# Reshaping an antibody Fv against a DUF3515 protein

The starting design was an antibody Fv with no reliably predicted position on its target, a DUF3515 family protein from Micrococcales. The target sequence may be just one domain of that protein.

Target: MSLAACGGSPSRVKVTTAKYAGLPACARAAAHWPSTVSNQTSRKTSVKSPTVKAWGDPPIIARCGVTAPGPNPNCITVNGVDWVVNPLSDGNEMVTFGRSPAIEVLAPKKYSAELLPAFTAAAKAIPQGPHHCT

Starting design: VH: QVQLQQSGAELSKPGASVKMSCKASGYSNIVSLFHWIKQRPGQGLEWIGYIFPLLLYKEYNQNFKDKATLTADKSSSTAYMELSSLTSEDSAVYYCARKRRAIFYWGQGTTLTVSS VL: DIQLTQSPSSLAVSAGDNVTMSCKSSQSLVYSRDGRYNLAWYQQKPGQSPKLLIYWGSTRASGVPDRFTGSGSGTDFTLTISRVQVEDLAIYYCHQVRGLSTFGGGTKLEIK

A model of the two together, with the target as the first chain:
Amino acid sequence: MSLAACGGSPSRVKVTTAKYAGLPACARAAAHWPSTVSNQTSRKTSVKSPTVKAWGDPPIIARCGVTAPGPNPNCITVNGVDWVVNPLSDGNEMVTFGRSPAIEVLAPKKYSAELLPAFTAAAKAIPQGPHHCT
Amino acid sequence: QVQLQQSGAELSKPGASVKMSCKASGYSNIVSLFHWIKQRPGQGLEWIGYIFPLLLYKEYNQNFKDKATLTADKSSSTAYMELSSLTSEDSAVYYCARKRRAIFYWGQGTTLTVSS
Amino acid sequence: DIQLTQSPSSLAVSAGDNVTMSCKSSQSLVYSRDGRYNLAWYQQKPGQSPKLLIYWGSTRASGVPDRFTGSGSGTDFTLTISRVQVEDLAIYYCHQVRGLSTFGGGTKLEIK
């Protein structure tokens, strides 16, 4: 067995639960987390909450329970779910728009295929409010 | 305000490919959807698809998925459309547009002529 | 996909007439707020890019004369032009932006 496989440091993704993770809407959303995202399989995180899930290496991280974002021109609709997308130095932040509480997805820049569509069911478990991407 | 500058007119032969561009200016760090629309002479507006450059997320009109390829360069705020296997039916004005608040803001159009 | 059907395909009127054209959607275009719909109307004069007239179903864009009126709800939308003027010669398109974008087939307005 290679030392890389045995010496793979803790594969747990360091993460915290979101402020509103305790709301019932997040339990419903978490029941719909996808098994794969961008052809990546799930991996363990540093918390035991079902409202946080991670995939791949480097990891894609989803959290339910963040504050919904305000209006933003970088707003995109994917399968009837609106997302505000913000670039970060090491990836992208995608947060559902018009649903409260919101789902946050953090993804390294290399992931684009099969990313946001994978979260449609989880996002739709949180009711749509009056505001949409425009 | 975002302004869109499209590449110049193209004259092409049947069977060839052509790549046209749409450059956004006025918002250095704002990236939104680039839509592409076809209009043949005397015909209506036909939506081709869009690309979201930040995620390279694309959607196509089913009728164009084998004709058009959408790409983008985030660093230059430029979207591209390549049309393949050209026929006379591809002769049209091609618009790019950016969507903002349910409104399209249109480029000036690129005229493609495919001559036999 | 959401289909938009415009009618009539063309009409010819005299200056000063009132005209009405229709756009019907295969699916509801309700924006989640009352009174707003994901439907716009564009005017395209010969040789020009389309120009926005109406958005949200009934909100007039800046600089558009008040003789242009958008109305309707749900799946049925209407553009009305009162006291048609010669410069209104154009093709009028409805446009929906809920999900994948689609355009109606257009209504050509001619002045006799």

Nothing here was measured: the structures were predicted, and each outcome reflects how the model scored the interface. Every variant was made from the best design so far, the incumbent, and compared with it. Binder residues are marked VH or VL, and unmarked residues belong to the target. Numbering runs sequentially along each chain, without an antibody scheme.

## 1. VH V31->L

The first replacement lengthened VH V31, a CDR-H1 residue with no assignable contacts. The variant was inferior by the score. Its placement remained uncertain, so the structure offered no explanation.

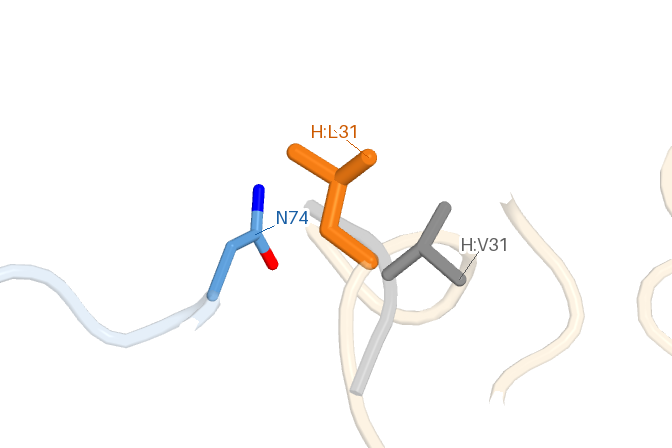
VH V31->L near target N74, with the old side chain gray, the new one orange and the target residue blue. The close-ups each come from a single predicted structure, whose polar contacts are dashed; some don't hold up in repeat predictions, and the text doesn't count them.

## 2. VH V31->S, VH L55->G and VH R100->Y

These replacements trimmed hydrophobic side chains in CDR-H1 and CDR-H2 and traded a CDR-H3 charge for a ring. None of the old residues had known partners. By the score, the combination was inferior. It found no dependable pose, and the individual effects could not be separated.

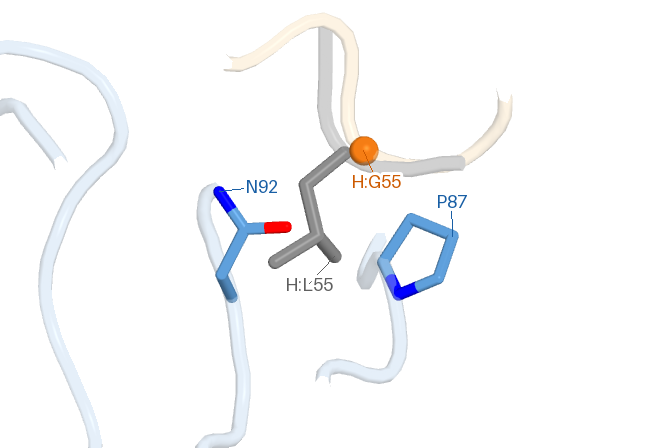
VH L55->G near target P87 and N92, with the old binder laid onto the new pose.

## 3. VL Y31->R

In CDR-L1, a tyrosine with no established contacts became a flexible, positively charged arginine. The score was essentially unchanged. Docking was still unresolved, and the starting design remained the incumbent.

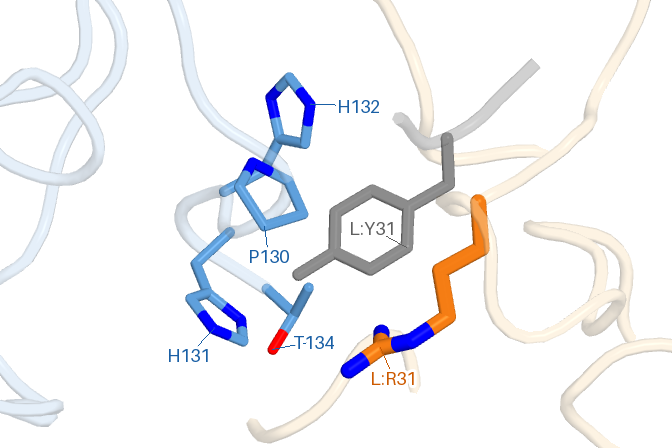
VL Y31->R with target P130, H131, H132 and T134.

## 4. VH V31->L, VH F52->M and VL Y31->R

Two earlier replacements were joined by a swap of phenylalanine for methionine in CDR-H2, all at positions without defined contacts. This variant proved inferior by the score and again lacked a clear pose. VH V31->L may have contributed, since it had been unfavorable alone.

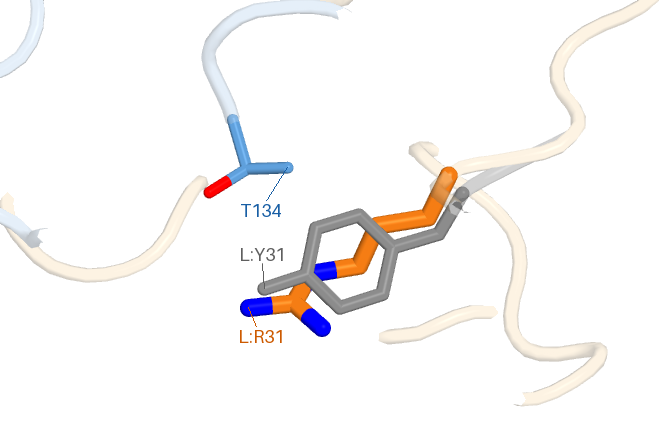
VL Y31->R near target T134, with the old binder laid onto the new pose.

## 5. VH N29->S, VH R101->N and VL V97->S

Smaller polar side chains went into CDR-H1, CDR-H3 and CDR-L3, replacing residues whose partners were unknown. The result was inferior to the starting design by the score. There was no trustworthy interface from which to infer a cause.

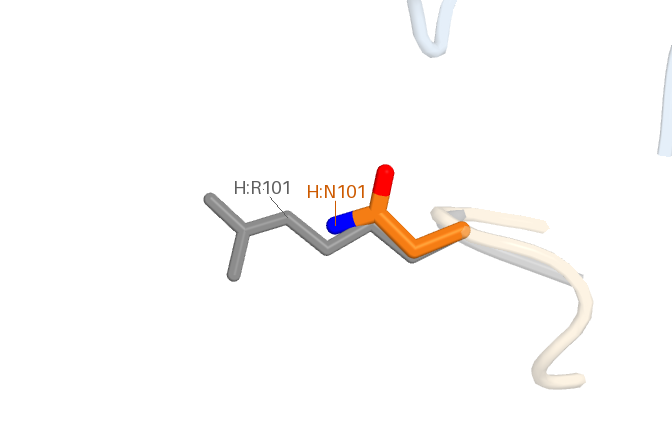
VH R101->N, with the old binder laid onto the new pose and no target residue close enough to draw.

## 6. VH L33->Q

VH L33 in CDR-H1, also without assignable contacts, became glutamine. The variant was superior by the score and became the incumbent.

The Fv now had a well-defined predicted pose, in which VH Q33 hydrogen-bonded to the backbone of C75 and rested against I76. Leucine's side chain cannot make that bond, so the amide probably helped locate the binder beside this target strand.

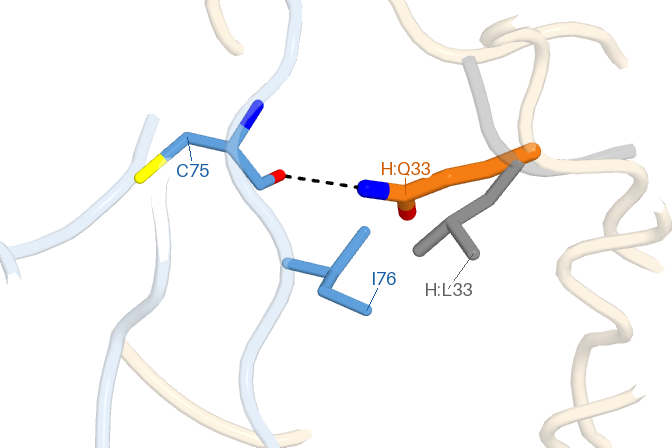
VH L33->Q with target C75 and I76.

## 7. VH V31->A

VH V31, which lay against N74 and P87, was shortened to alanine. This was far inferior by the score, and the pose became uncertain again. Valine's branches likely filled space that alanine could not. Leucine had also fared poorly, though in the starting design, suggesting a preference for valine's size and shape.

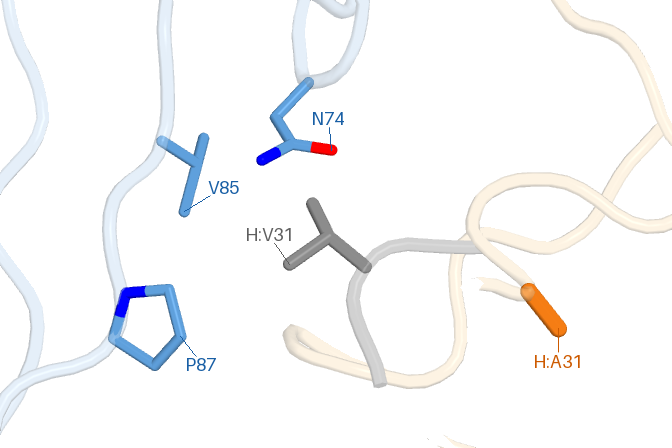
VH V31->A with target N74, V85 and P87, the variant laid onto the earlier design's pose.

## 8. VH Y57->E

VH Y57 in CDR-H2 touched V78 and P117 and hydrogen-bonded to the backbone of N79. With glutamate there, the design was far inferior by the score and could no longer be placed reliably. Putting a charge where a ring had covered nonpolar surface was the probable cost.

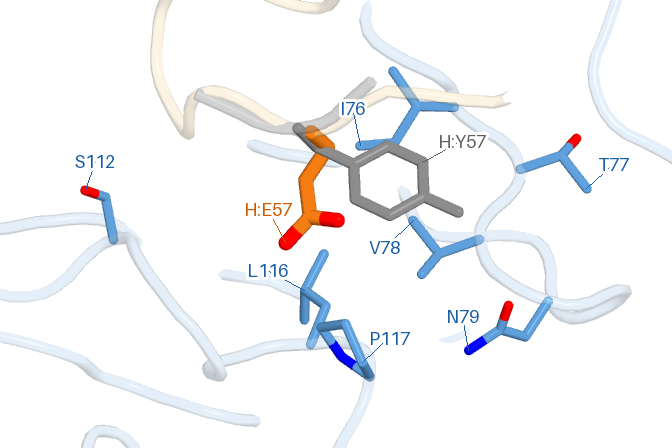
VH Y57->E with target I76, T77, V78, N79, S112, L116 and P117.

## 9. VH Y50->D

Aspartate replaced VH Y50, a CDR-H2 residue hydrogen-bonded to the backbone of T77. The score judged the variant far inferior, and the defined pose disappeared. Aspartate was probably too short to reach the strand, although the lost ring or added charge could have mattered as much.

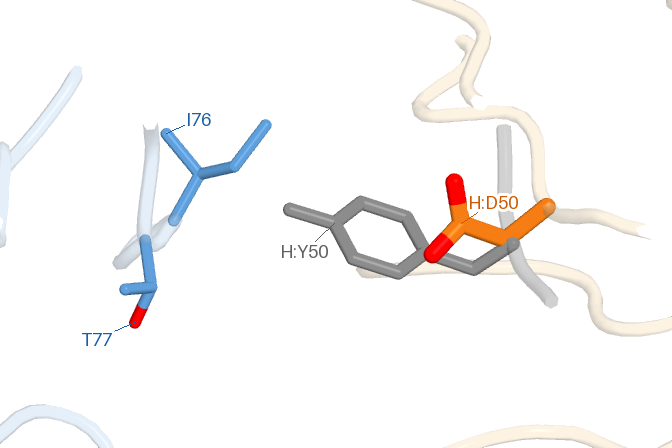
VH Y50->D with target I76 and T77.

## 10. VL L100->R

VL L100 in CDR-L3 had no consistent contact with the target and was changed to arginine. The variant was superior by the score, so the replacement was carried forward with VH Q33. Arginine found no regular partner either, leaving the gain unexplained by contacts.

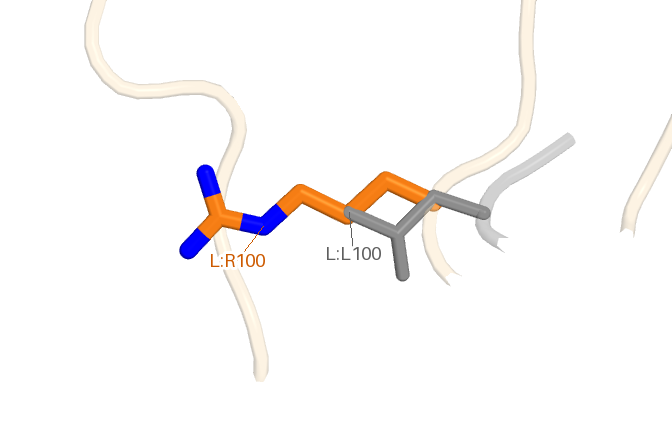
VL L100->R, with no target residue close enough to draw.

## 11. VH F52->T

The ring of VH F52, which covered the strand residues I76 and V85, gave way to threonine. By the score, this was inferior to the incumbent.

VH T52 only grazed I76. VH I30 picked up N74 and P87, and VH V31 shifted from P87 to V85, but VH Q33 lost its bond to C75 and VH L55 lost M94. The ring seemed both to cover hydrophobic surface and to keep its neighbors in register.

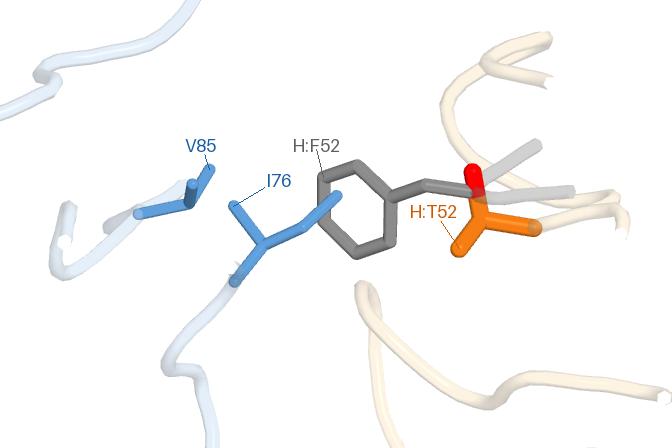
VH F52->T with target I76 and V85.

## 12. VH I30->W, VH L56->Y and VL R98->Y

Aromatic residues replaced VH I30, which brushed P87, VH L56, which sat against S112, and VL R98, which touched H132. The variant was far superior by the score, and all three were kept.

VL Y98 in CDR-L3 lay against T77, D82 and H132 and hydrogen-bonded to D82. VH W30 had no lasting contact, and VH Y56 only skimmed S112. Elsewhere, VH L54 gained P87, VH L55 gained N92 and VL R33 gained P130. The bond from VH Y50 to T77 was lost, so it appeared dispensable here. With a ring for packing and a hydroxyl suited to a carboxylate, VL Y98 was a plausible contributor, but no variant isolated it.

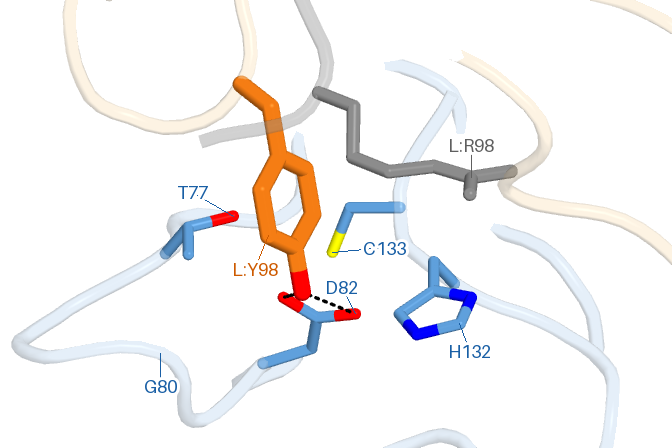
VL R98->Y with target T77, G80, D82, H132 and C133.

## 13. VH R100->N

VH R100 in CDR-H3 leaned on the loop residue P73. Replacing it with asparagine gave a design inferior by the score. VH N100 hardly reached P73, while VH R101 lost P73 and VH V31 lost P87. The shorter side chain probably offered the proline too little surface.

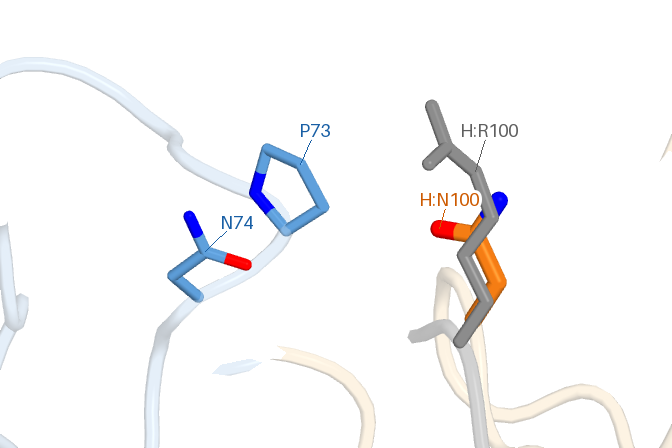
VH R100->N with target P73 and N74.

## 14. VH R100->Y, VH R101->G and VL D34->E

In the incumbent, VH R100 touched P73, VH R101 touched P73 and T134, and VL D34 had no stable partner. The triple replacement was superior by the score and became the incumbent.

VH Y100 retained contact with P73, and VH G101 formed a backbone-to-backbone hydrogen bond with it. VH S32 gained a hydrogen bond to N74, while VL E34 just reached H131. Tyrosine may have supplied the surface asparagine lacked, and glycine may have let the loop approach more closely. Neither could be credited alone, and VH R100->Y had also been part of the inferior second variant.

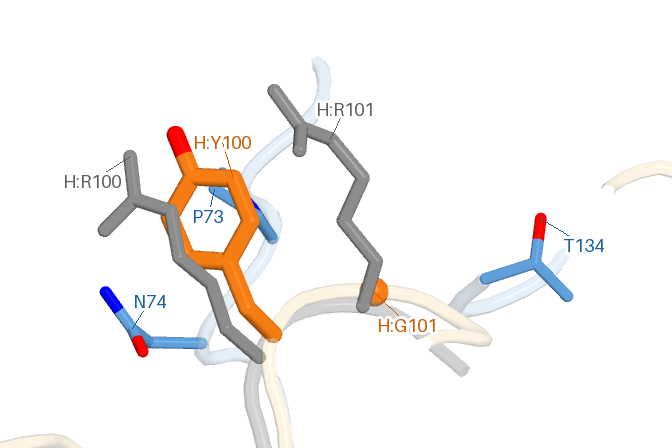
VH R101->G and VH R100->Y with target P73, N74 and T134.

## 15. VH Y27->V, VH L55->K and VL S32->R

VH Y27 lightly touched N74, VH L55 nestled among V85, N92, M94 and L116, and VL S32 brushed P130 and H131. Replacing all three was far inferior by the score and left no reliable pose. Lysine's charge in a largely hydrophobic patch was a likely cause, though the other replacements may have shared the blame.

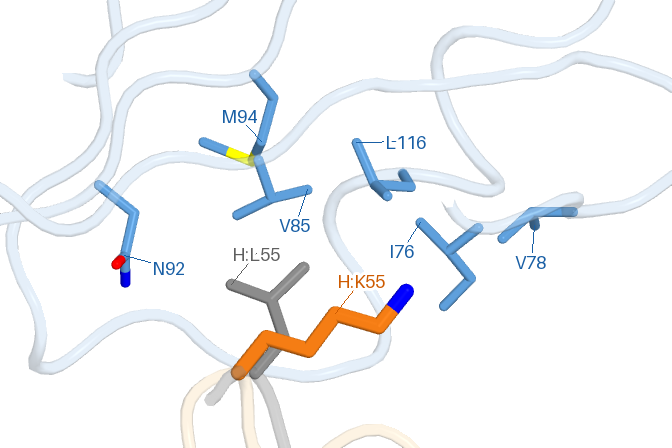
VH L55->K with target I76, V78, V85, N92, M94 and L116, the variant laid onto the earlier design's pose.

## The final design and what the target wants

Variant 14 was the best overall, far superior to the start by the score and with a confidently predicted interface. It carried VH I30->W, VH L33->Q, VH L56->Y, VH R100->Y, VH R101->G, VL D34->E, VL R98->Y and VL L100->R.

Final design: VH: QVQLQQSGAELSKPGASVKMSCKASGYSNWVSQFHWIKQRPGQGLEWIGYIFPLLYYKEYNQNFKDKATLTADKSSSTAYMELSSLTSEDSAVYYCARKYGAIFYWGQGTTLTVSS VL: DIQLTQSPSSLAVSAGDNVTMSCKSSQSLVYSREGRYNLAWYQQKPGQSPKLLIYWGSTRASGVPDRFTGSGSGTDFTLTISRVQVEDLAIYYCHQVYGRSTFGGGTKLEIK

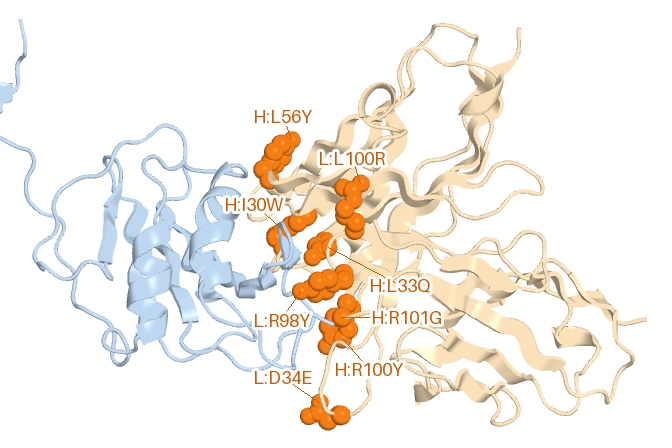
The final complex, with the target pale blue, the binder pale orange and side chains that differ from the start as orange spheres.

The predictions favor hydrophobic CDR-H2 side chains over the target's strands and nearby helix: rings at VH F52 and VH Y57 around I76, and leucines at VH L54 and VH L55 around V85. In CDR-H1, they favor a compact, branched VH V31 against N74 and P87, with polar VH S32 and VH Q33 bonding to N74 and the C75 backbone.

At P73, the modelled preference is a large side chain at VH 100, with tyrosine beside VH G101 the best pairing tried. In the light chain, VL Y98 bridges T77, D82 and H132, while VL Y31, VL R33 and VL N38 meet the loop from P130 to T134, including hydrogen bonds between VL Y31 and H132. Support for VH Y100, VH G101 and VL Y98 comes only from combined replacements.

The predictions argue against shrinking VH V31 or VH F52, placing a short polar residue at VH 100, or swapping VH Y50 or VH Y57 for an acid. More tentatively, they favor keeping charge away from VH 55.